# Fitting a nanobody to a polymer-forming cytoskeletal protein

How does a binder cover hydrophobic side chains while satisfying the charged groups beside them? This site on a polymer-forming cytoskeletal protein from Deferribacterales poses that problem, with phenylalanines and leucines on its strands and aspartates and a lysine in neighbouring loops.

Target sequence: MKGKDNNSIDAFLGKNTSFNGTLIFDGLVRIDGNFEGNIKTPDTLVIAGSGNVKAEIEAGDVKISGRFDGVISAKEKVELYKPAYVTGTINTPIFKVEEGVVFNGNCSMGGNSAKTIVTGKEEE

Starting nanobody sequence: EVQLAESGGGLVEPGGSLRLSCAASGRIDRLISMGWGRQAPGKQRELVATISSKGIAIYVDSVKGRFTISRDNAKNTVYLQMNSLKPEDTAVYYCNANDLYPGGETDSSWGQGTQVTVSS

The predicted pose of the binder on its target:
């Protein structure tokens, strides 16, 4: 992703810190440390590979490469990248899981309609 | 390598105030945040406050309304104004700086720490 200006991160919790509480911010929130509590953003939450989060999350998008335990409600999508280790419940219209991720839990994919079956030939 | 120079710690009575400052130098071209952590003996370092390059601050709940973080972008310096200090604020306070490299990895740098002691 050449050209992504990582100065776009609005709120950041760095490695080797612990936070217990509630984060409510607009914009991109990125967590590289230990977090327990609640997170709300209308935009993107990123849990990096060093992150260890136990929380209830409400977000637009959520991207996870680290450890997560809890509940995620994402309005648009949740993406899990290796080596993520995720337990709990995910509610999101789009759920993407990279090969090698561990997910133990439930996912509810409500929201926007999608075609039920799409094959190489369209047969109904 | 990021170098961090902290100052402003000391001994203060409950209800008093201190102002910490920290200047970053060296390899600082991709800083995305600066801030403060604290560590009491035998405990894990906890976040106190952090401020992003966009000026968005995060505070741990125990300091909200009492502590204010600010930064001087021209000097790569962060300040922590600590008011209404309580004995539970006693800790070594560490300046923190975080950079983001191409490819998405961060690098977290910490200062040597400055002691804050709140007691009568």
């Amino acid at each position: 992703m050449k050209g992504k200006d990582n100065n776009s991160i609005d709120a950041f919790l760095g490695k080797n810190t612990s936070f217990n509480g509630t984060l409510i911010f607009d914009g991109l929130v990125r967590i590289d440390g230990n977090f327990e509590g609640n997170i709300k953003t209308p935009d993107t939450l990123v849990i990096a590979g060093s992150g260890n989060v136990k929380a209830e999350i409400e977000a637009g998008d959520v991207k996870i490469s680290g450890r997560f335990d809890g509940v995620i409600s994402a309005k648009e999508k949740v993406e899990l990248y290796k080596p993520a280790y995720v337990t709990g419940t995910i509610n999101t219209p789009i759920f993407k899981v990279e090969e090698g991720v561990v997910f133990n839990g439930n996912c509810s994919m409500g929201g926007n309609s999608a075609k039920t079956i799409v094959t190489g030939k369209e047969e109904e | 390598e990021v170098q961090l120079a902290e100052s402003g710690g000391g001994l203060v009575e409950p209800g008093g105030s201190l102002r910490l400052s920290c200047a970053a130098s060296g390899r600082i071209d991709r800083l995305i945040s600066m801030g403060w952590g604290r560590q009491a003996p035998g405990k894990q370092r906890e976040l106190v406050a952090t401020i992003s390059s966009k000026g968005i601050a995060i505070y741990v709940d125990s300091v909200k309304g009492r502590f204010t973080i600010s930064r001087d972008n021209a000097k790569n310096t962060v300040y922590l104004q600590m008011n209404s200090l309580k004995p539970e604020d006693t800790a070594v306070y560490y300046c923190n700086a975080n950079d983001l490299y191409p490819g998405g990895e961060t690098d977290s740098s910490w200062g040597q720490g400055t002691q804050v002691t709140v007691s009568s």

All structures and binding effects here are computed, not measured. Numbering runs sequentially along each chain rather than by an antibody scheme. Each variant is made from, and compared with, the best design so far, called the baseline.

## 1. Lys54Leu

Tighter or looser binding after Lys54Leu?

Prediction: Much looser. Binder Lys54, in CDR2, rests against target Ser8 and Asp10 and forms a salt bridge with the aspartate. The variant has no reliable pose, plausibly because leucine cannot pair with that charge.

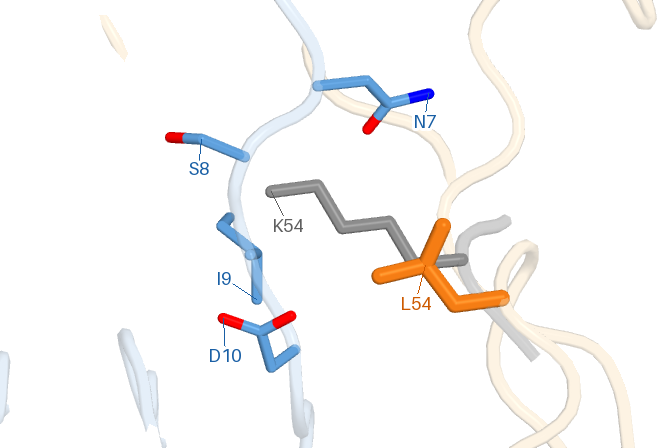
Lys54Leu beside target Asn7, Ser8, Ile9 and Asp10, with the old side chain gray, the new one orange and target residues blue. In every panel, a dashed line is a polar contact in that particular model; the description keeps to bonds found in a majority of the models.

## 2. Ser33Ala

Is the Ser33Ala variant predicted to bind more strongly?

Prediction: No, it appears to bind more weakly. Binder Ser33, in CDR1, lies against target Phe12. Alanine removes only the hydroxyl, yet the pose becomes uncertain, which this contact alone does not explain.

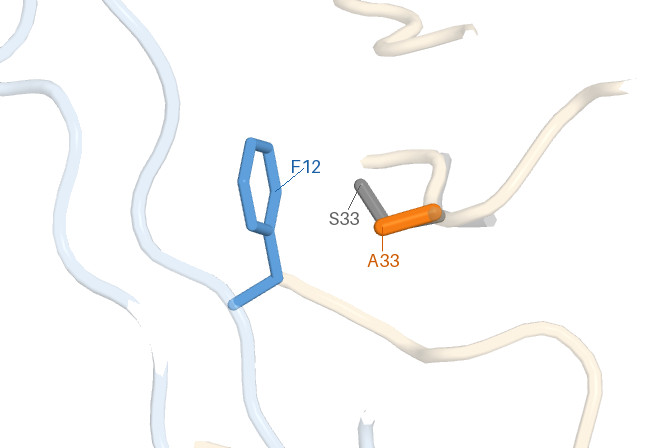
Ser33Ala near target Phe12, laid onto the earlier pose.

## 3. Arg30Tyr + Ser33Asp + Ser52Tyr

Does Arg30Tyr + Ser33Asp + Ser52Tyr undermine what the baseline does well?

Prediction: Yes, severely. In the baseline, binder Arg30 has no steady partner, Ser33 meets target Phe12, and CDR2's Ser52 hydrogen-bonds to the backbone of target Asp10. No dependable pose emerges. Charge beside the aromatic ring or bulk at 52 could be responsible, but the effects cannot be separated.

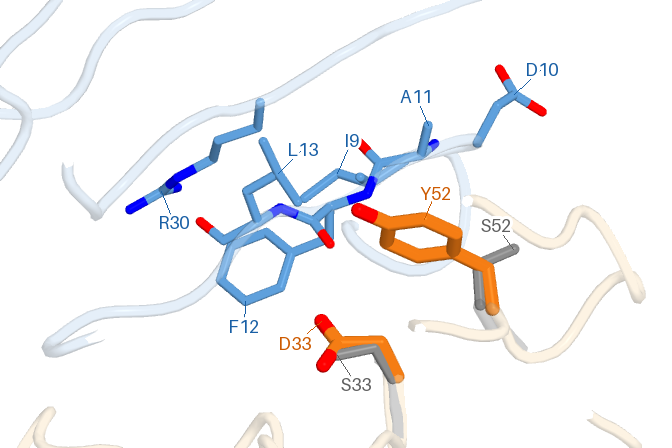
Ser52Tyr and Ser33Asp on the earlier pose, near target Asp10 and Phe12.

## 4. Leu100Arg

If the baseline acquires Leu100Arg, which direction would binding move?

Prediction: Sharply downward, most likely. Binder Leu100, in CDR3, only grazes target Ile9 and Arg30. The variant cannot be placed reliably, perhaps because its new positive charge repels the target's arginine.

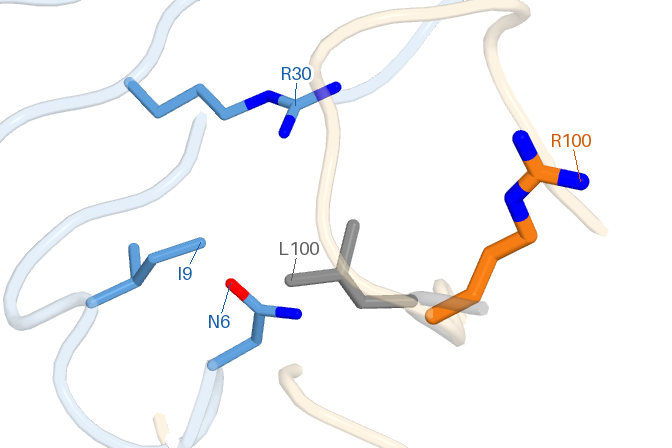
Leu100Arg on the earlier pose, near target Asn6, Ile9 and Arg30.

## 5. Ile58Val + Thr106Trp + Ser108Asn

Does binding get worse or better with Ile58Val + Thr106Trp + Ser108Asn?

Prediction: Much worse, most likely. CDR2's Ile58 contacts target Ala11 and Leu13. CDR3's Thr106 sits against target Phe12 and hydrogen-bonds to Asp32 and, through backbone, Lys15, which binder Ser108 also brushes. The variant's pose is unresolved. Tryptophan may crowd threonine's place, though the other substitutions could contribute.

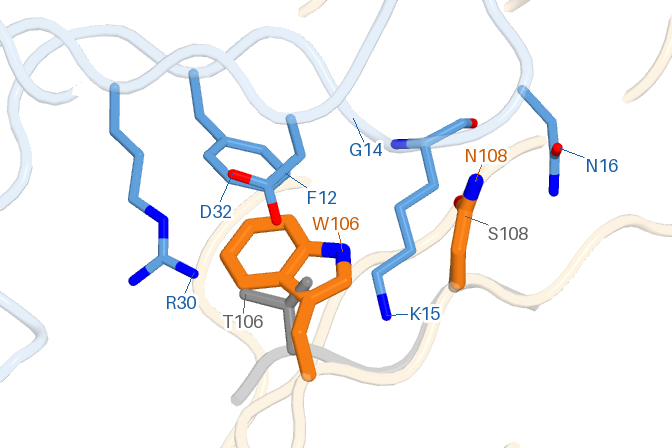
Thr106Trp and Ser108Asn on the earlier pose, near target Phe12, Lys15, Asn16 and Asp32.

## 6. Thr106Met

How does predicted affinity change with Thr106Met?

Prediction: It falls. No trustworthy pose shows where the methionine goes. It is longer than threonine and lacks a hydroxyl, so it probably sacrifices the hydrogen bond to target Asp32.

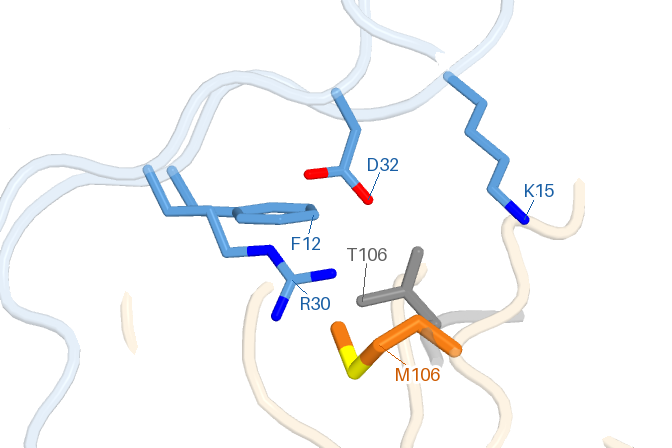
Thr106Met on the earlier pose, near target Phe12, Lys15, Arg30 and Asp32.

## 7. Leu31Ile + Asn98Val + Tyr101Phe

Tighter or looser binding after Leu31Ile + Asn98Val + Tyr101Phe?

Prediction: Looser. Of these binder residues, only Asn98 in CDR3 has a steady contact, with target Phe12. The new pose is uncertain. Branched valine may fit the ring poorly, or the other substitutions may disturb CDR1 and CDR3.

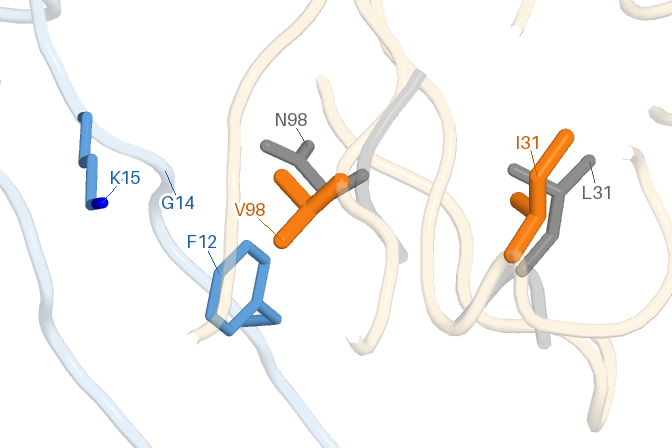
Asn98Val and Leu31Ile on the earlier pose, with target Phe12, Gly14 and Lys15.

## 8. Ser33Thr

Is the Ser33Thr variant predicted to bind more strongly?

Prediction: No, it appears to bind far more weakly. Threonine keeps serine's hydroxyl and adds a methyl group, yet yields no convincing pose. This suggests that there is little spare room beside target Phe12.

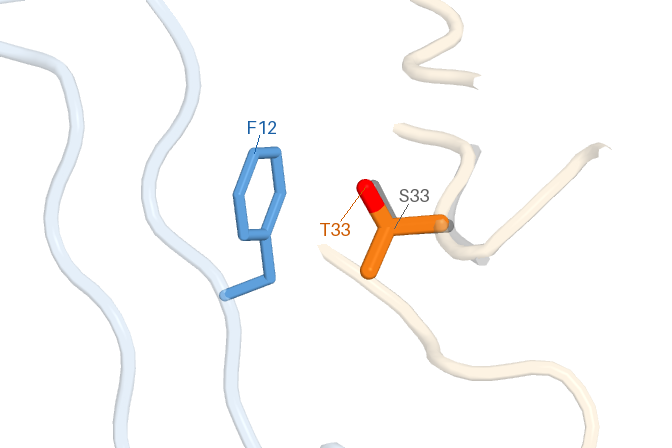
Ser33Thr on the earlier pose, beside target Phe12.

## 9. Tyr59Met

Does Tyr59Met undermine what the baseline does well?

Prediction: No, it builds on it. Both side chains at this CDR2 position only skim target Phe19, so direct contact does not explain the gain. The pose shifts, suggesting an indirect effect on how the binder sits. Met59 enters the baseline.

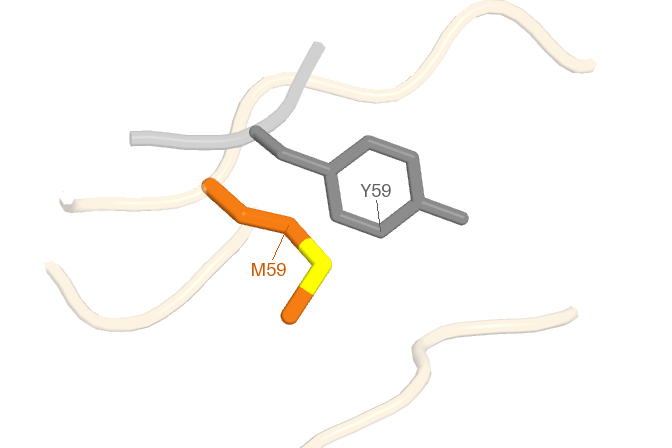
Tyr59Met, with no target residue close enough to draw.

## 10. Thr106Ser

If the baseline acquires Thr106Ser, which direction would binding move?

Prediction: Downward, most likely. Serine keeps the contact with target Phe12 and the hydrogen bonds to Lys15 and Asp32. Target Lys15 even gains a salt bridge with binder Glu105 and contact with binder Ser108. These contacts do not explain the decline; threonine's methyl may fill space or steady the loop.

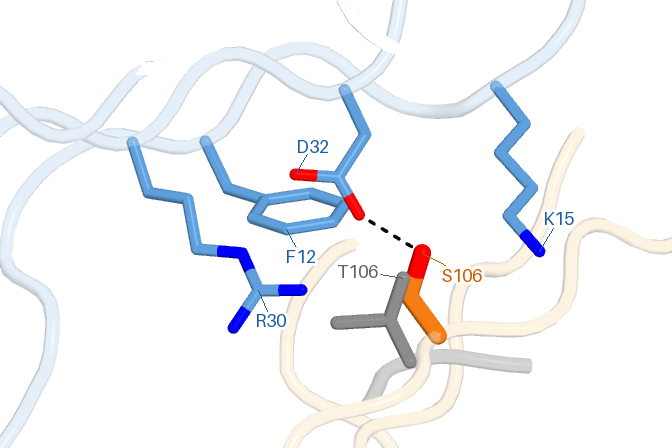
Thr106Ser among target Phe12, Lys15, Arg30 and Asp32.

## 11. Arg30Tyr

Does binding get worse or better with the binder substitution Arg30Tyr?

Prediction: Much worse, most likely. This CDR1 arginine has no stable target contact in the baseline, and the variant cannot be placed with confidence, so the cause is unclear. The same substitution may have contributed to variant 3's decline.

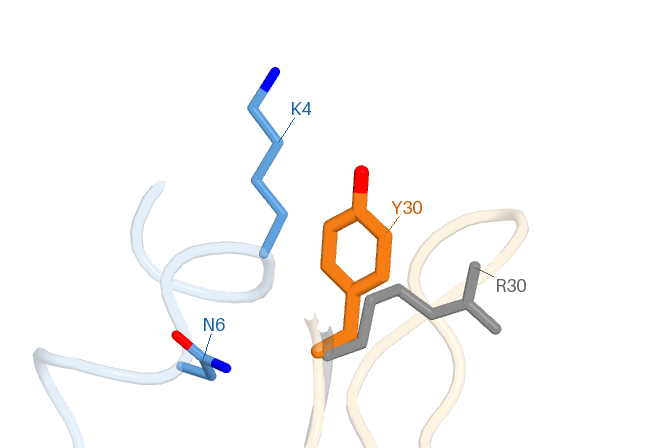
Arg30Tyr on the earlier pose, near target Lys4 and Asn6.

## 12. Ser52Asn + Met59Tyr + Thr106Ser

How does predicted affinity change with Ser52Asn + Met59Tyr + Thr106Ser?

Prediction: It falls steeply. The variant, which has no settled pose, undoes the favorable Met59 and repeats the unfavorable Ser106. Asparagine at 52 may also disturb the hydrogen bond to target Asp10's backbone, but its share is unknown.

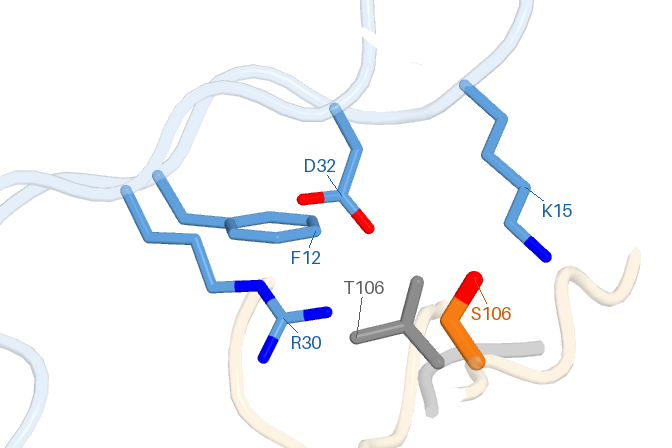
Thr106Ser on the earlier pose, near target Phe12, Lys15, Arg30 and Asp32.

## 13. Asp29Tyr

Tighter or looser binding after Asp29Tyr?

Prediction: Much tighter. Neither residue at this CDR1 position steadily touches the target. However, neighbouring binder Arg30 gains hydrogen bonds to the backbone of target Asn6 and Asn7 and to Asn7's side chain. Replacing the aspartate may free the arginine from a nearby negative charge or reshape the loop. Tyr29 is carried forward.

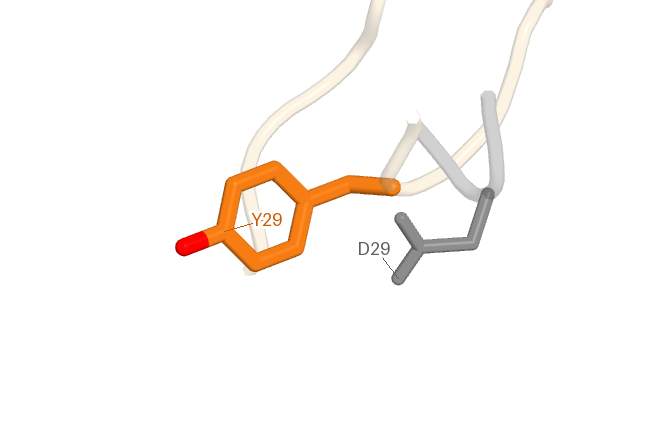
Asp29Tyr, with the old binder laid onto the new pose and no target residue close enough to draw.

## 14. Ser33Ala + Tyr101Leu + Ser108Asp

Is the Ser33Ala + Tyr101Leu + Ser108Asp variant predicted to bind more strongly?

Prediction: Yes, it appears to. Where binder Ser108 only brushes target Lys15, aspartate lies against it and hydrogen-bonds to target Asn16. Binder Ala33 still meets target Phe12, and position 101 remains without a steady partner. Binder Arg30 loses its bonds to the target backbone and its packing against Asn7.

A negative charge beside lysine is a plausible source of the gain, especially as Ser33Ala alone is unfavorable in variant 2, but no variant isolates it. All three substitutions join the baseline.

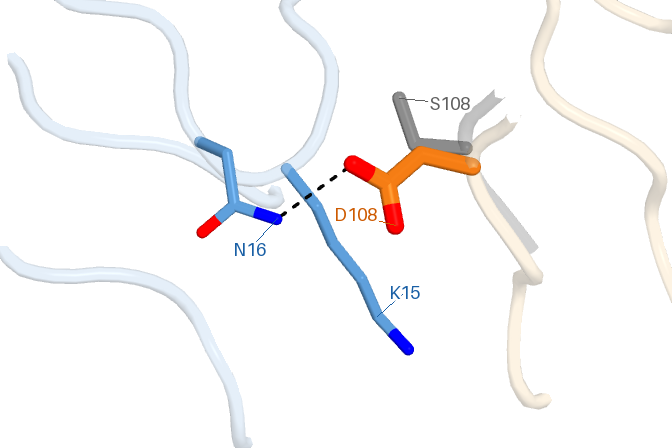
Ser108Asp beside target Lys15 and Asn16.

## 15. Tyr29Phe + Ala33Ser + Asp108Ser

Does Tyr29Phe + Ala33Ser + Asp108Ser undermine what the baseline does well?

Prediction: Yes, it undermines it. Serine at binder position 108 loses the hydrogen bond to target Asn16 and scarcely reaches Lys15. Position 33 still touches target Phe12, and 29 still has no steady partner. This again suggests a role for Asp108 without proving it.

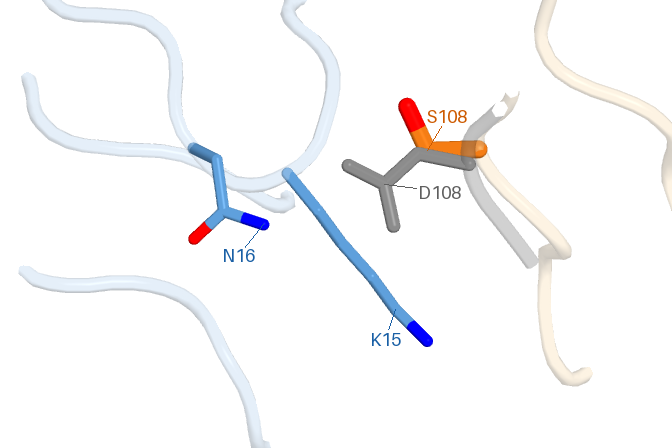
Asp108Ser beside target Lys15 and Asn16.

## 16. Ser52Leu + Leu100Asn + Gly103Ala

If the baseline acquires Ser52Leu + Leu100Asn + Gly103Ala, which direction would binding move?

Prediction: Far downward, most likely. Binder Leu52 trades the hydrogen bond to target Asp10's backbone for packing against Ile9 and Phe12. Position 100 loses contact with target Asn6, while 103 stays unengaged.

Nearby, binder Lys54 loses packing with target Ser8 and Ile9, as does binder Ile56 with target Ala11. New hydrogen bonds, from binder Leu47 to target Ser18's backbone and from Lys54 to Ile9's, apparently do not compensate. Leucine may displace CDR2, though its effect is not isolated.

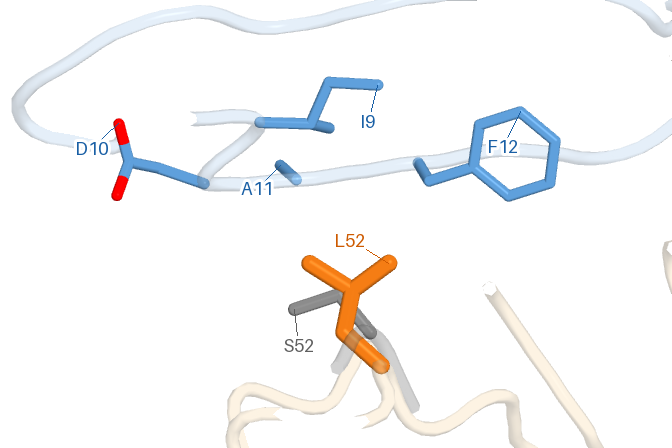
Ser52Leu beside target Ile9, Asp10, Ala11 and Phe12.

## 17. Ile58Phe + Leu100Tyr + Gly103Tyr

Does binding get worse or better with Ile58Phe + Leu100Tyr + Gly103Tyr?

Prediction: Worse, most likely. Binder Ile58 now covers target Leu13, Phe19, Leu23 and Phe25. Phenylalanine loses Phe25 but adds target Ala11, Phe12 and Phe35. Binder Tyr100 keeps the contact with target Asn6, and Tyr103 finds no steady partner. The broader contact does not explain the decline; a strained fit or a stiffer CDR3 might.

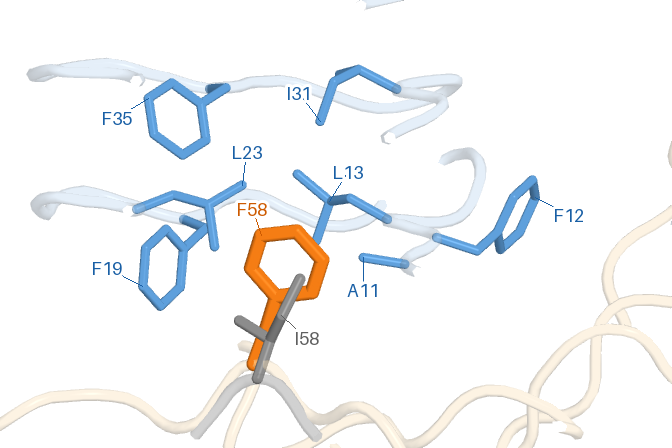
Ile58Phe among target Ala11, Phe12, Leu13, Phe19, Leu23 and Phe35.

## What this target wants from a binder

The best design is variant 14, predicted to bind far better than the start. It carries Asp29Tyr + Ser33Ala + Tyr59Met + Tyr101Leu + Ser108Asp.

Final sequence: EVQLAESGGGLVEPGGSLRLSCAASGRIYRLIAMGWGRQAPGKQRELVATISSKGIAIMVDSVKGRFTISRDNAKNTVYLQMNSLKPEDTAVYYCNANDLLPGGETDDSWGQGTQVTVSS

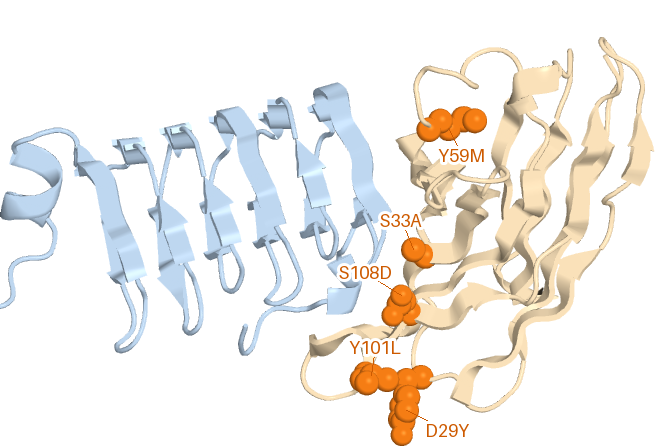
The final complex, target pale blue and binder pale orange, with side chains that differ from the start as orange spheres.

The predictions favor compact side chains around target Phe12, which binder Ile32, Ala33, Asn98 and Thr106 surround. Threonine is preferred at 106, where it combines packing with hydrogen bonding. The neighbouring strand surface, including target Leu13, Thr17, Phe19, Leu23 and Phe25, takes hydrophobic cover from binder Leu47, Ile56, Ile58, Val60 and Trp110.

At the polar edges, the predictions favor complementary partners: binder Lys54 and Ser52 for target Asp10, binder Arg30 for target Asn7, and probably binder Asp108 for target Lys15 and Asn16. They also favor Tyr29 and Met59 in the binder, although both make little or no direct contact.

The modelled results argue against replacing binder Lys54 with leucine or Arg30 with tyrosine, placing arginine at 100, or enlarging position 33. Larger side chains at 52 also look unfavorable, though they appear only alongside other substitutions.